# Variants of a nanobody against a *Capnocytophaga* plasmid stabilisation system protein

Target, the plasmid stabilisation system protein from *Capnocytophaga*: MIHRQAEIDLEEIVVYYNKIRENLGFEVYEEIYSYIQEIKSRPFSFRKEIEQVRVCFTKRFHFGIYFLIVEELSKIWIIGAINAKEDPNKLLRRLTIINIPQK

Starting nanobody, numbered sequentially along the chain: QVQLQESGGGLVQAGGSLRLSCTTSGFTGRIVILSWFRQAPGEEREFVGIISWEKGRTDYADSVEGRFTISRDNAKNTFYLQMNSLKTEDTAVYYCARPSYSVTDRGIKGSYGVWGQGTQVTVSS

A model of the two together, with the target as the first chain:
């Protein structure tokens, strides 16, 4: 499951990197997608970054993939894809606006 | 089977303006963006600009920044390229393109897989 804010992150990544080189943003998205599959297969292998939010860092493009584990549903919730070199407060601001529906 | 159709090309004097349209039959999947490209005879295709659907975030090639503006009209499924202060070097066939994504057992592959047929823009001195 990918939160709307994380989908917006991915769109902005494509906008930014495709200006630099025609398909580069697609390459970033492809890497992020492959790591999302890793998260789905072994979600508890990744460390908590803040509260219950866990992170997986990509190797080539150095994005932090931030997610929550919803144990009752055996699901993960991707809440952000944030460049590791960006403003460190971006994750904190994301957490103030994330409202995961319980009902 | 998403399709793109450009329109609005034509002949214009240097210093003039022209607005291109790119109409789409729809959007599928995530990561909804649209890019404009151009190709002059004997040259490689050149990136012109890009827009995201959700936030309308844009970016442009240095050669057109400040002169070209991309916008969208969600109700009409249409993107626009407003070209101002046109120069003779802007003469080209202009294309809109959007991503297509393929899911495989090894992941996802993205590319500009959907293109319009192109519209000719000719800037005379």
């Amino acid at each position: 499951m990918i939160h709307r804010q994380a989908e917006i992150d991915l769109e902005e990544i494509v906008v930014y990197y495709n200006k630099i080189r025609e398909n580069l943003g697609f390459e970033v998205y492809e890497e992020i997608y492959s790591y999302i599959q890793e998260i789905k297969s072994r979600p508890f292998s990744f460390r908590k970054e803040i509260e219950q939010v866990r992170v997986c860092f990509t190797k080539r493009f150095h994005f932090g993939i931030y997610f929550l584990i919803v144990e009752e549903l055996s699901k993960i919730w991707i809440i952000g894809a944030i460049n590791a070199k960006e403003d460190p407060n971006k994750l904190l601001r994301r957490l103030t606006i994330i409202n995961i529906p319980q009902k | 089977q998403v399709q793109l159709q450009e329109s609005g090309g034509g002949l214009v004097q240097a210093g003039g303006s022209l607005r291109l349209s790119c109409t789409t039959s729809g959007f599928t999947g995530r990561i909804v963006i649209l890019s404009w490209f151009r190709q002059a005879p004997g040259e490689e295709r050149e990136f012109v600009g890009i827009i995201s659907w959700e936030k309308g975030r844009t970016d442009y090639a240095d050669s057109v920044e400040g002169r070209f503006t991309i916008s969208r009209d969600n109700a009409k499924n249409t993107f626009y390229l407003q070209m101002n202060s046109l120069k003779t070097e802007d003469t080209a066939v202009y294309y809109c393109a959007r991503p297509s994504y393929s899911v495989t057992d090894r992941g996802i592959k993205g590319s500009y897989g959907v293109w319009g047929q192109g519209t000719q823009v000719t800037v005379s001195s």

All structures and outcomes were predicted computationally, and none was measured.

## I33K and S111F

Once I33K and S111F were introduced, the nanobody was predicted to bind far more weakly. I33 in CDR1 had rested against target V14, while S111 in CDR3 had grazed target N23 and F26. The variant could not be placed reliably, perhaps because of buried charge or added bulk, and the start remained the running best.

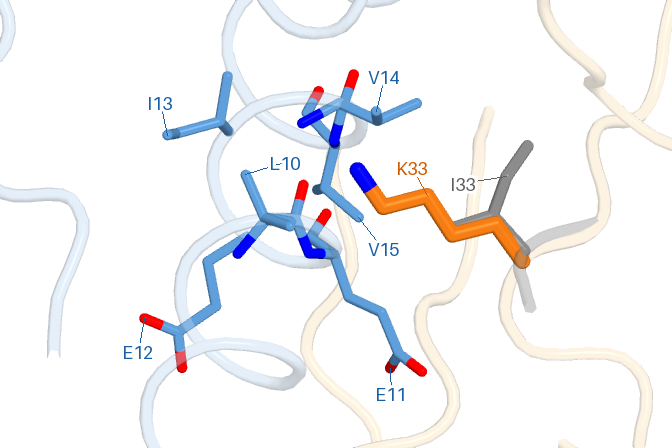
I33K overlaid on the earlier pose near target V14, with the old side chain gray, the new orange and target residues blue. Throughout, dashed lines are the polar contacts of just the one model drawn; the text goes by what most predictions agree on, which may be fewer bonds.

## S111I

S111I was flagged for a large predicted affinity loss. Although serine had only brushed target N23 and F26, no dependable binding mode survived its replacement. There may have been too little room for a branched side chain.

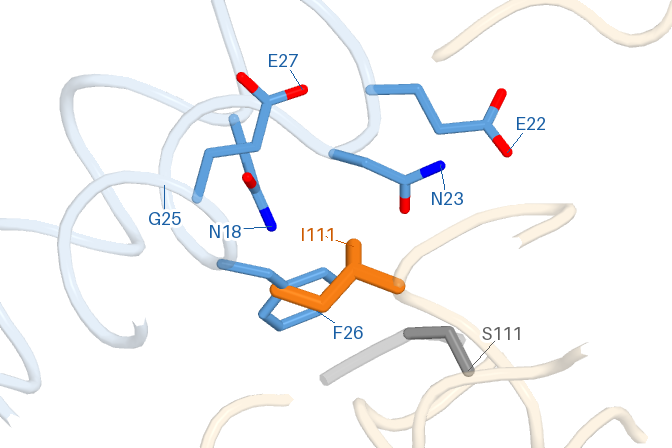
S111I overlaid on the earlier pose near target N23 and F26.

## I108L and K109R

The computed verdict on I108L with K109R was much worse binding. In CDR3, I108 had nestled against target Y29, E30 and Y33, whereas K109 had scarcely reached target E30. Both changes were chemically conservative, yet the complex became uncertain.

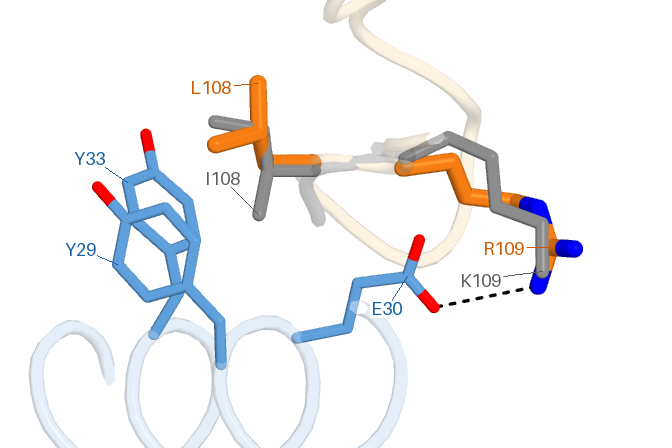
I108L and K109R beside target Y29, E30 and Y33.

## V32A and Y101F

With V32A and Y101F, the nanobody became a far weaker predicted binder. V32 in CDR1 had skimmed target E11, and Y101 in CDR3 had lain against target F26 and Y29. No credible pose emerged, and the effects of shrinking valine and removing the tyrosine hydroxyl could not be separated.

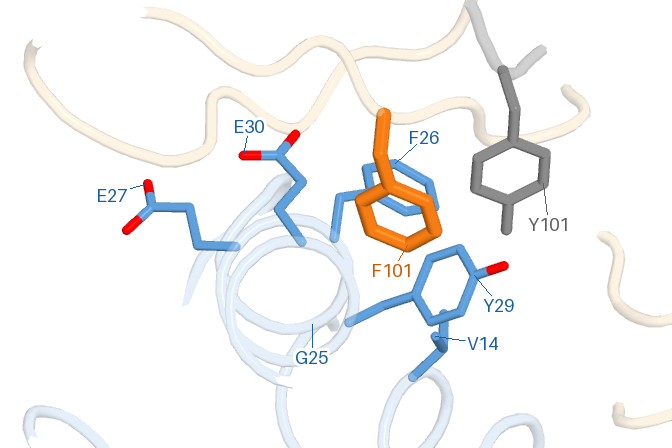
Y101F superimposed on the earlier pose near target F26 and Y29.

## P99F

P99F signalled a steep loss of modelled affinity. The CDR3 proline had contacted target F26, but the variant had no well-defined placement. Proline may have shaped the loop while fitting a space too small for an aromatic ring.

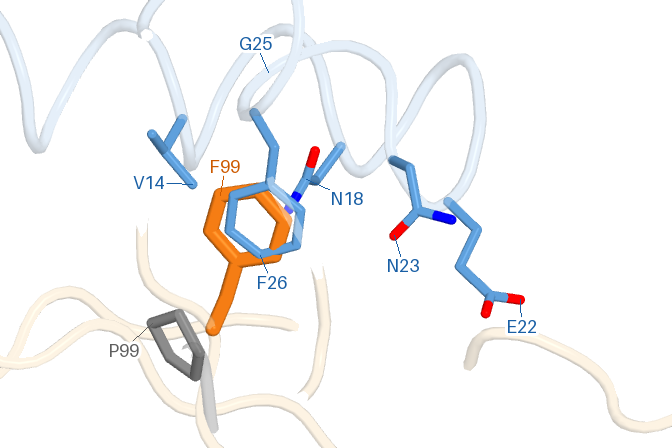
P99F superimposed on the earlier pose near target N18 and F26.

## E54D

Predicted binding worsened sharply with E54D. E54 in CDR2 had formed a salt bridge with target R4 and met target E11 through packing and a backbone hydrogen bond. Aspartate kept the charge but gave no reliable pose, suggesting that side-chain reach mattered.

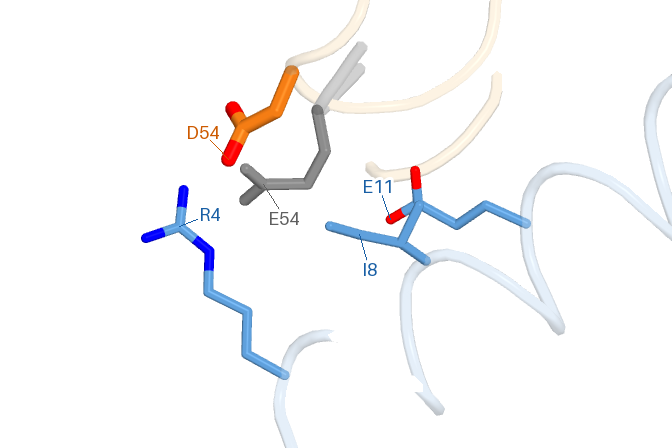
E54D overlaid on the earlier pose beside target R4, I8 and E11.

## E54Y and P99W

Once E54Y and P99W were made, expected binding was far weaker. They removed the charge paired with target R4 and the proline beside target F26, leaving the pose unresolved. The result echoed P99F, although either change could have been responsible.

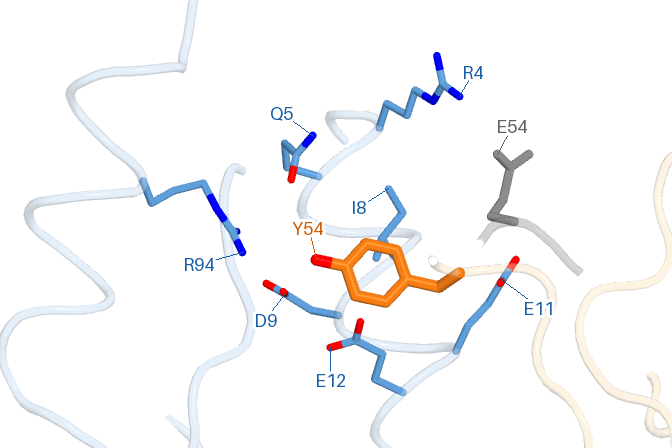
E54Y overlaid on the earlier pose near target R4, I8 and E11.

## I108L

I108L alone was flagged for a large computed affinity loss. The fit against target Y29, E30 and Y33 gave way to an uncertain complex. Leucine matches isoleucine in size but branches farther from the backbone, so this helical patch probably demanded a particular shape. The start was still the running best.

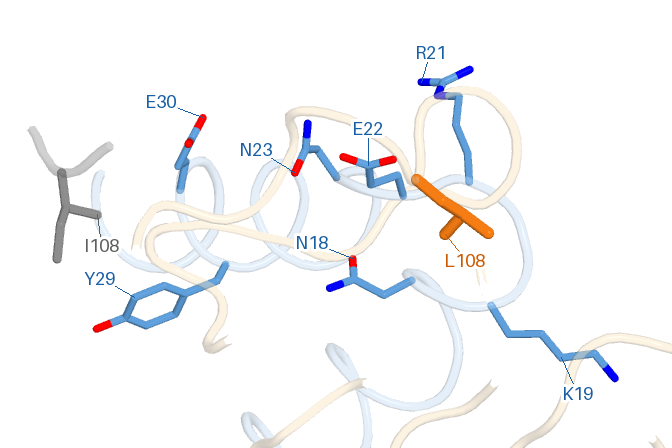
I108L superimposed on the earlier pose, with target Y29 and E30.

## K55S

The predicted verdict on K55S was greatly improved binding. In CDR2, lysine had leaned on target I8, whereas serine hydrogen-bonded to target E12. Nearby, binder S52 gained a hydrogen bond to target E11, binder W53 gained a backbone hydrogen bond to the same residue, and binder R57 settled against target E12. The smaller side chain plausibly let the loop sit more closely on the helix. This design became the running best.

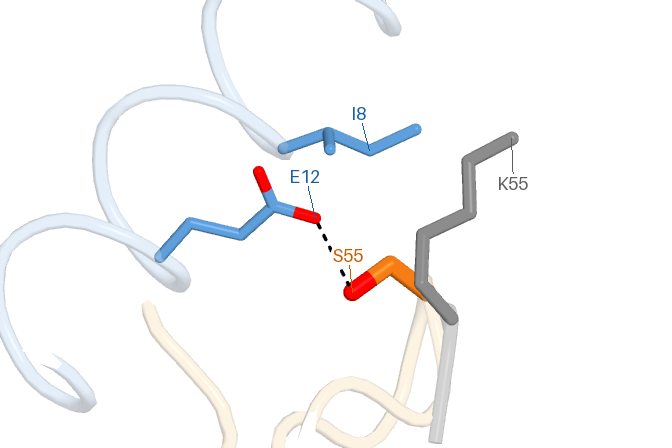
K55S beside target I8 and E12.

## V32L

With V32L added, modelled binding was neither appreciably tighter nor weaker. In the running best, V32 made a backbone hydrogen bond to target E11, and leucine preserved it, consistent with a contact that depended little on the side chain. The change was not retained.

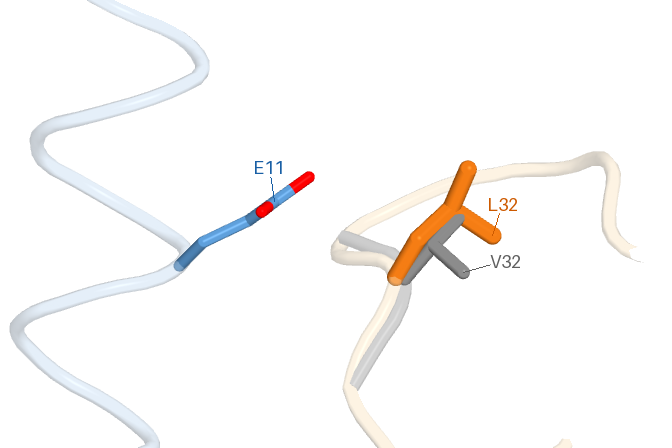
V32L beside target E11.

## Y101R and Y112V

Y101R with Y112V signalled a large drop in predicted affinity. In CDR3, Y101 had contacted target F26 and Y29, while Y112 had hydrogen-bonded to target N18 and lain against target E22 and F26. No trustworthy pose remained. Lost aromatic packing was a plausible cause, but neither change was isolated.

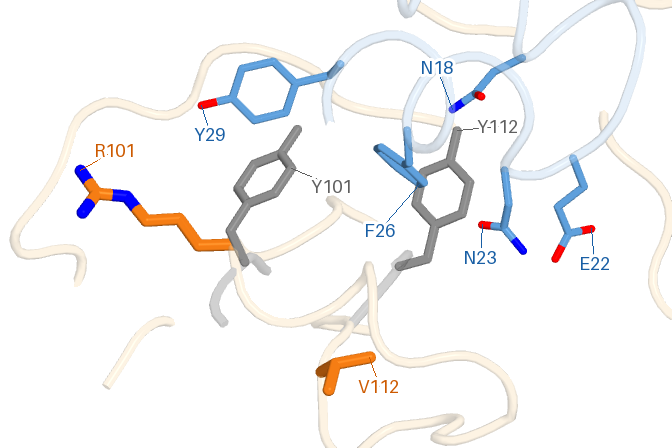
Y101R and Y112V overlaid on the earlier pose near target N18, E22, F26 and Y29.

## E54R

Computed binding improved with E54R. Glutamate had paired with target R4 but also sat close to the like-charged target E11. Arginine kept the backbone hydrogen bond to target E11, formed salt bridges with target E7 and E11, and packed along both and target I8. A long, positive side chain apparently suited this acidic stretch, and E54R joined K55S in the running best.

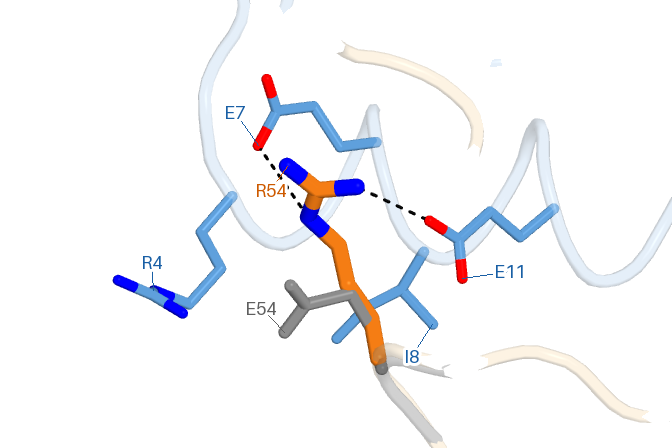
E54R beside target R4, E7, I8 and E11.

## I50A

Once I50A was introduced, predicted binding became far weaker. I50 in CDR2 had covered target V14 and V15, whereas alanine held no consistent contact. The pose shifted, separating binder R30 from its salt-bridge partner, target E7, and binder R57 from target V15. Hydrophobic bulk here probably helped to seat the nanobody.

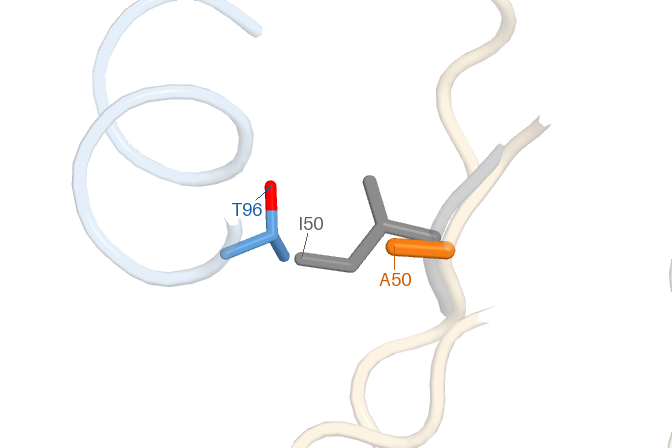
I50A with target T96, the old binder overlaid on the new pose.

## I33K

I33K alone was flagged for a severe loss of expected affinity. Isoleucine had contacted target E11 and V14 in the running best, and lysine yielded no convincing placement. Despite the nearby acid, the site seemed to require a nonpolar partner for the target's valine.

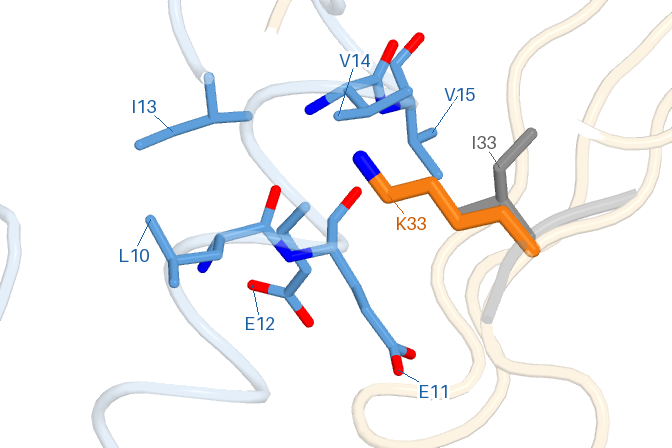
I33K superimposed on the earlier pose near target E11, V14 and V15.

## Y112W

The modelled verdict on Y112W was much worse binding. Tryptophan still touched target F26 but lost the hydrogen bond to target N18 and the contact with target E22. Binder F37, F47 and I50 also parted from target E22, K19 and V14, respectively. The larger ring, lacking tyrosine's hydroxyl, appeared to disturb the wider interface.

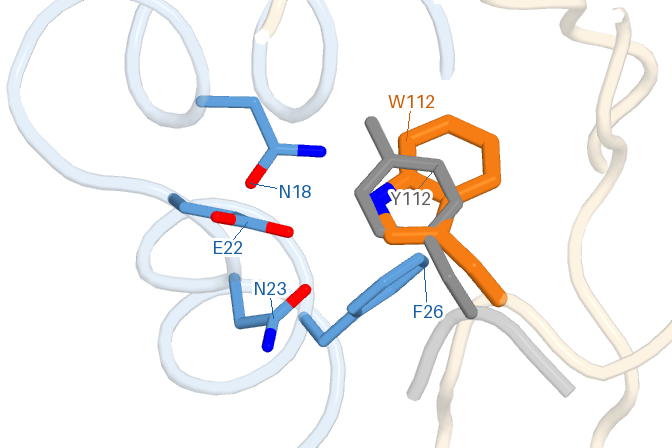
Y112W beside target N18, E22, N23 and F26.

## V32G and D59Y

With V32G and D59Y, the nanobody became a tighter predicted binder. Glycine preserved the backbone hydrogen bond to target E11. In CDR2, D59Y exchanged a salt bridge with target K19 for broader packing across target V15, Y16 and K19. Binder I31 gained contact with target V14, binder I33 traded target E11 for V15 and F26, and binder R30 lost its pairing with target E7. Wider nonpolar contact may have outweighed the lost salt bridges, although neither change could be credited alone. Both were carried forward.

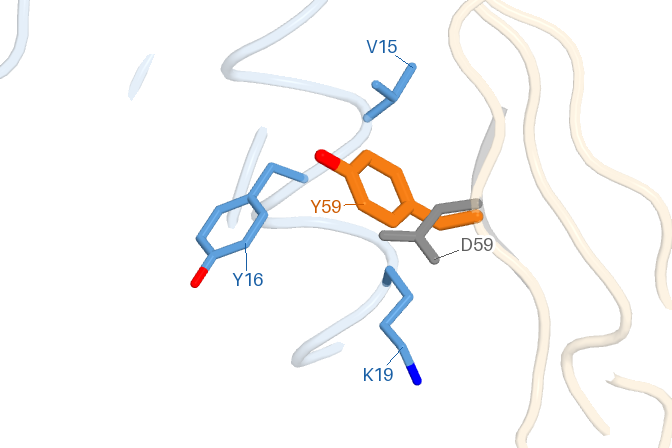
D59Y beside target V15, Y16 and K19.

## V32G, E54R, K55S and D59Y together

The best design overall combined these changes. It had a confidently modelled interface and was predicted to bind far better than the start.

Final sequence: QVQLQESGGGLVQAGGSLRLSCTTSGFTGRIGILSWFRQAPGEEREFVGIISWRSGRTYYADSVEGRFTISRDNAKNTFYLQMNSLKTEDTAVYYCARPSYSVTDRGIKGSYGVWGQGTQVTVSS

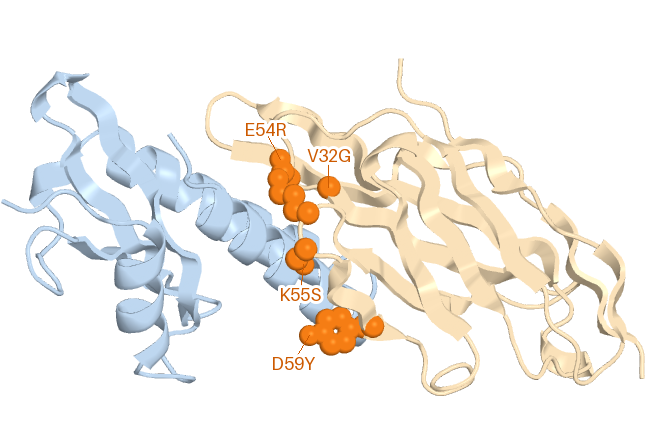
The final complex, with the target pale blue, the binder pale orange and side chains differing from the start as orange spheres.

Against the target's acidic E7, E11 and E12, the predictions favored a long, positive residue at binder position 54 and a small hydrogen-bonding one at 55. Around target V14 and V15, they favored isoleucine at 33 and 50, with I31 packing alongside. Tyrosine at 59 extended that surface, though it was tested only with glycine at 32, a position that engaged the target through a backbone hydrogen bond.

Around target F26 and Y29, the predictions favored the existing CDR3: compact P99, β-branched I108, small S111, and Y112 with its hydrogen bond to target N18. Binder Y101 also lay there but was never changed alone, and the framework contacts of F37, R45 and F47 with target K19 or E22 went untested. The changes to avoid in the binder were a positive charge at 33, shorter side chains at 50 or 54, altered branching at 108, and extra bulk at 99, 111 or 112.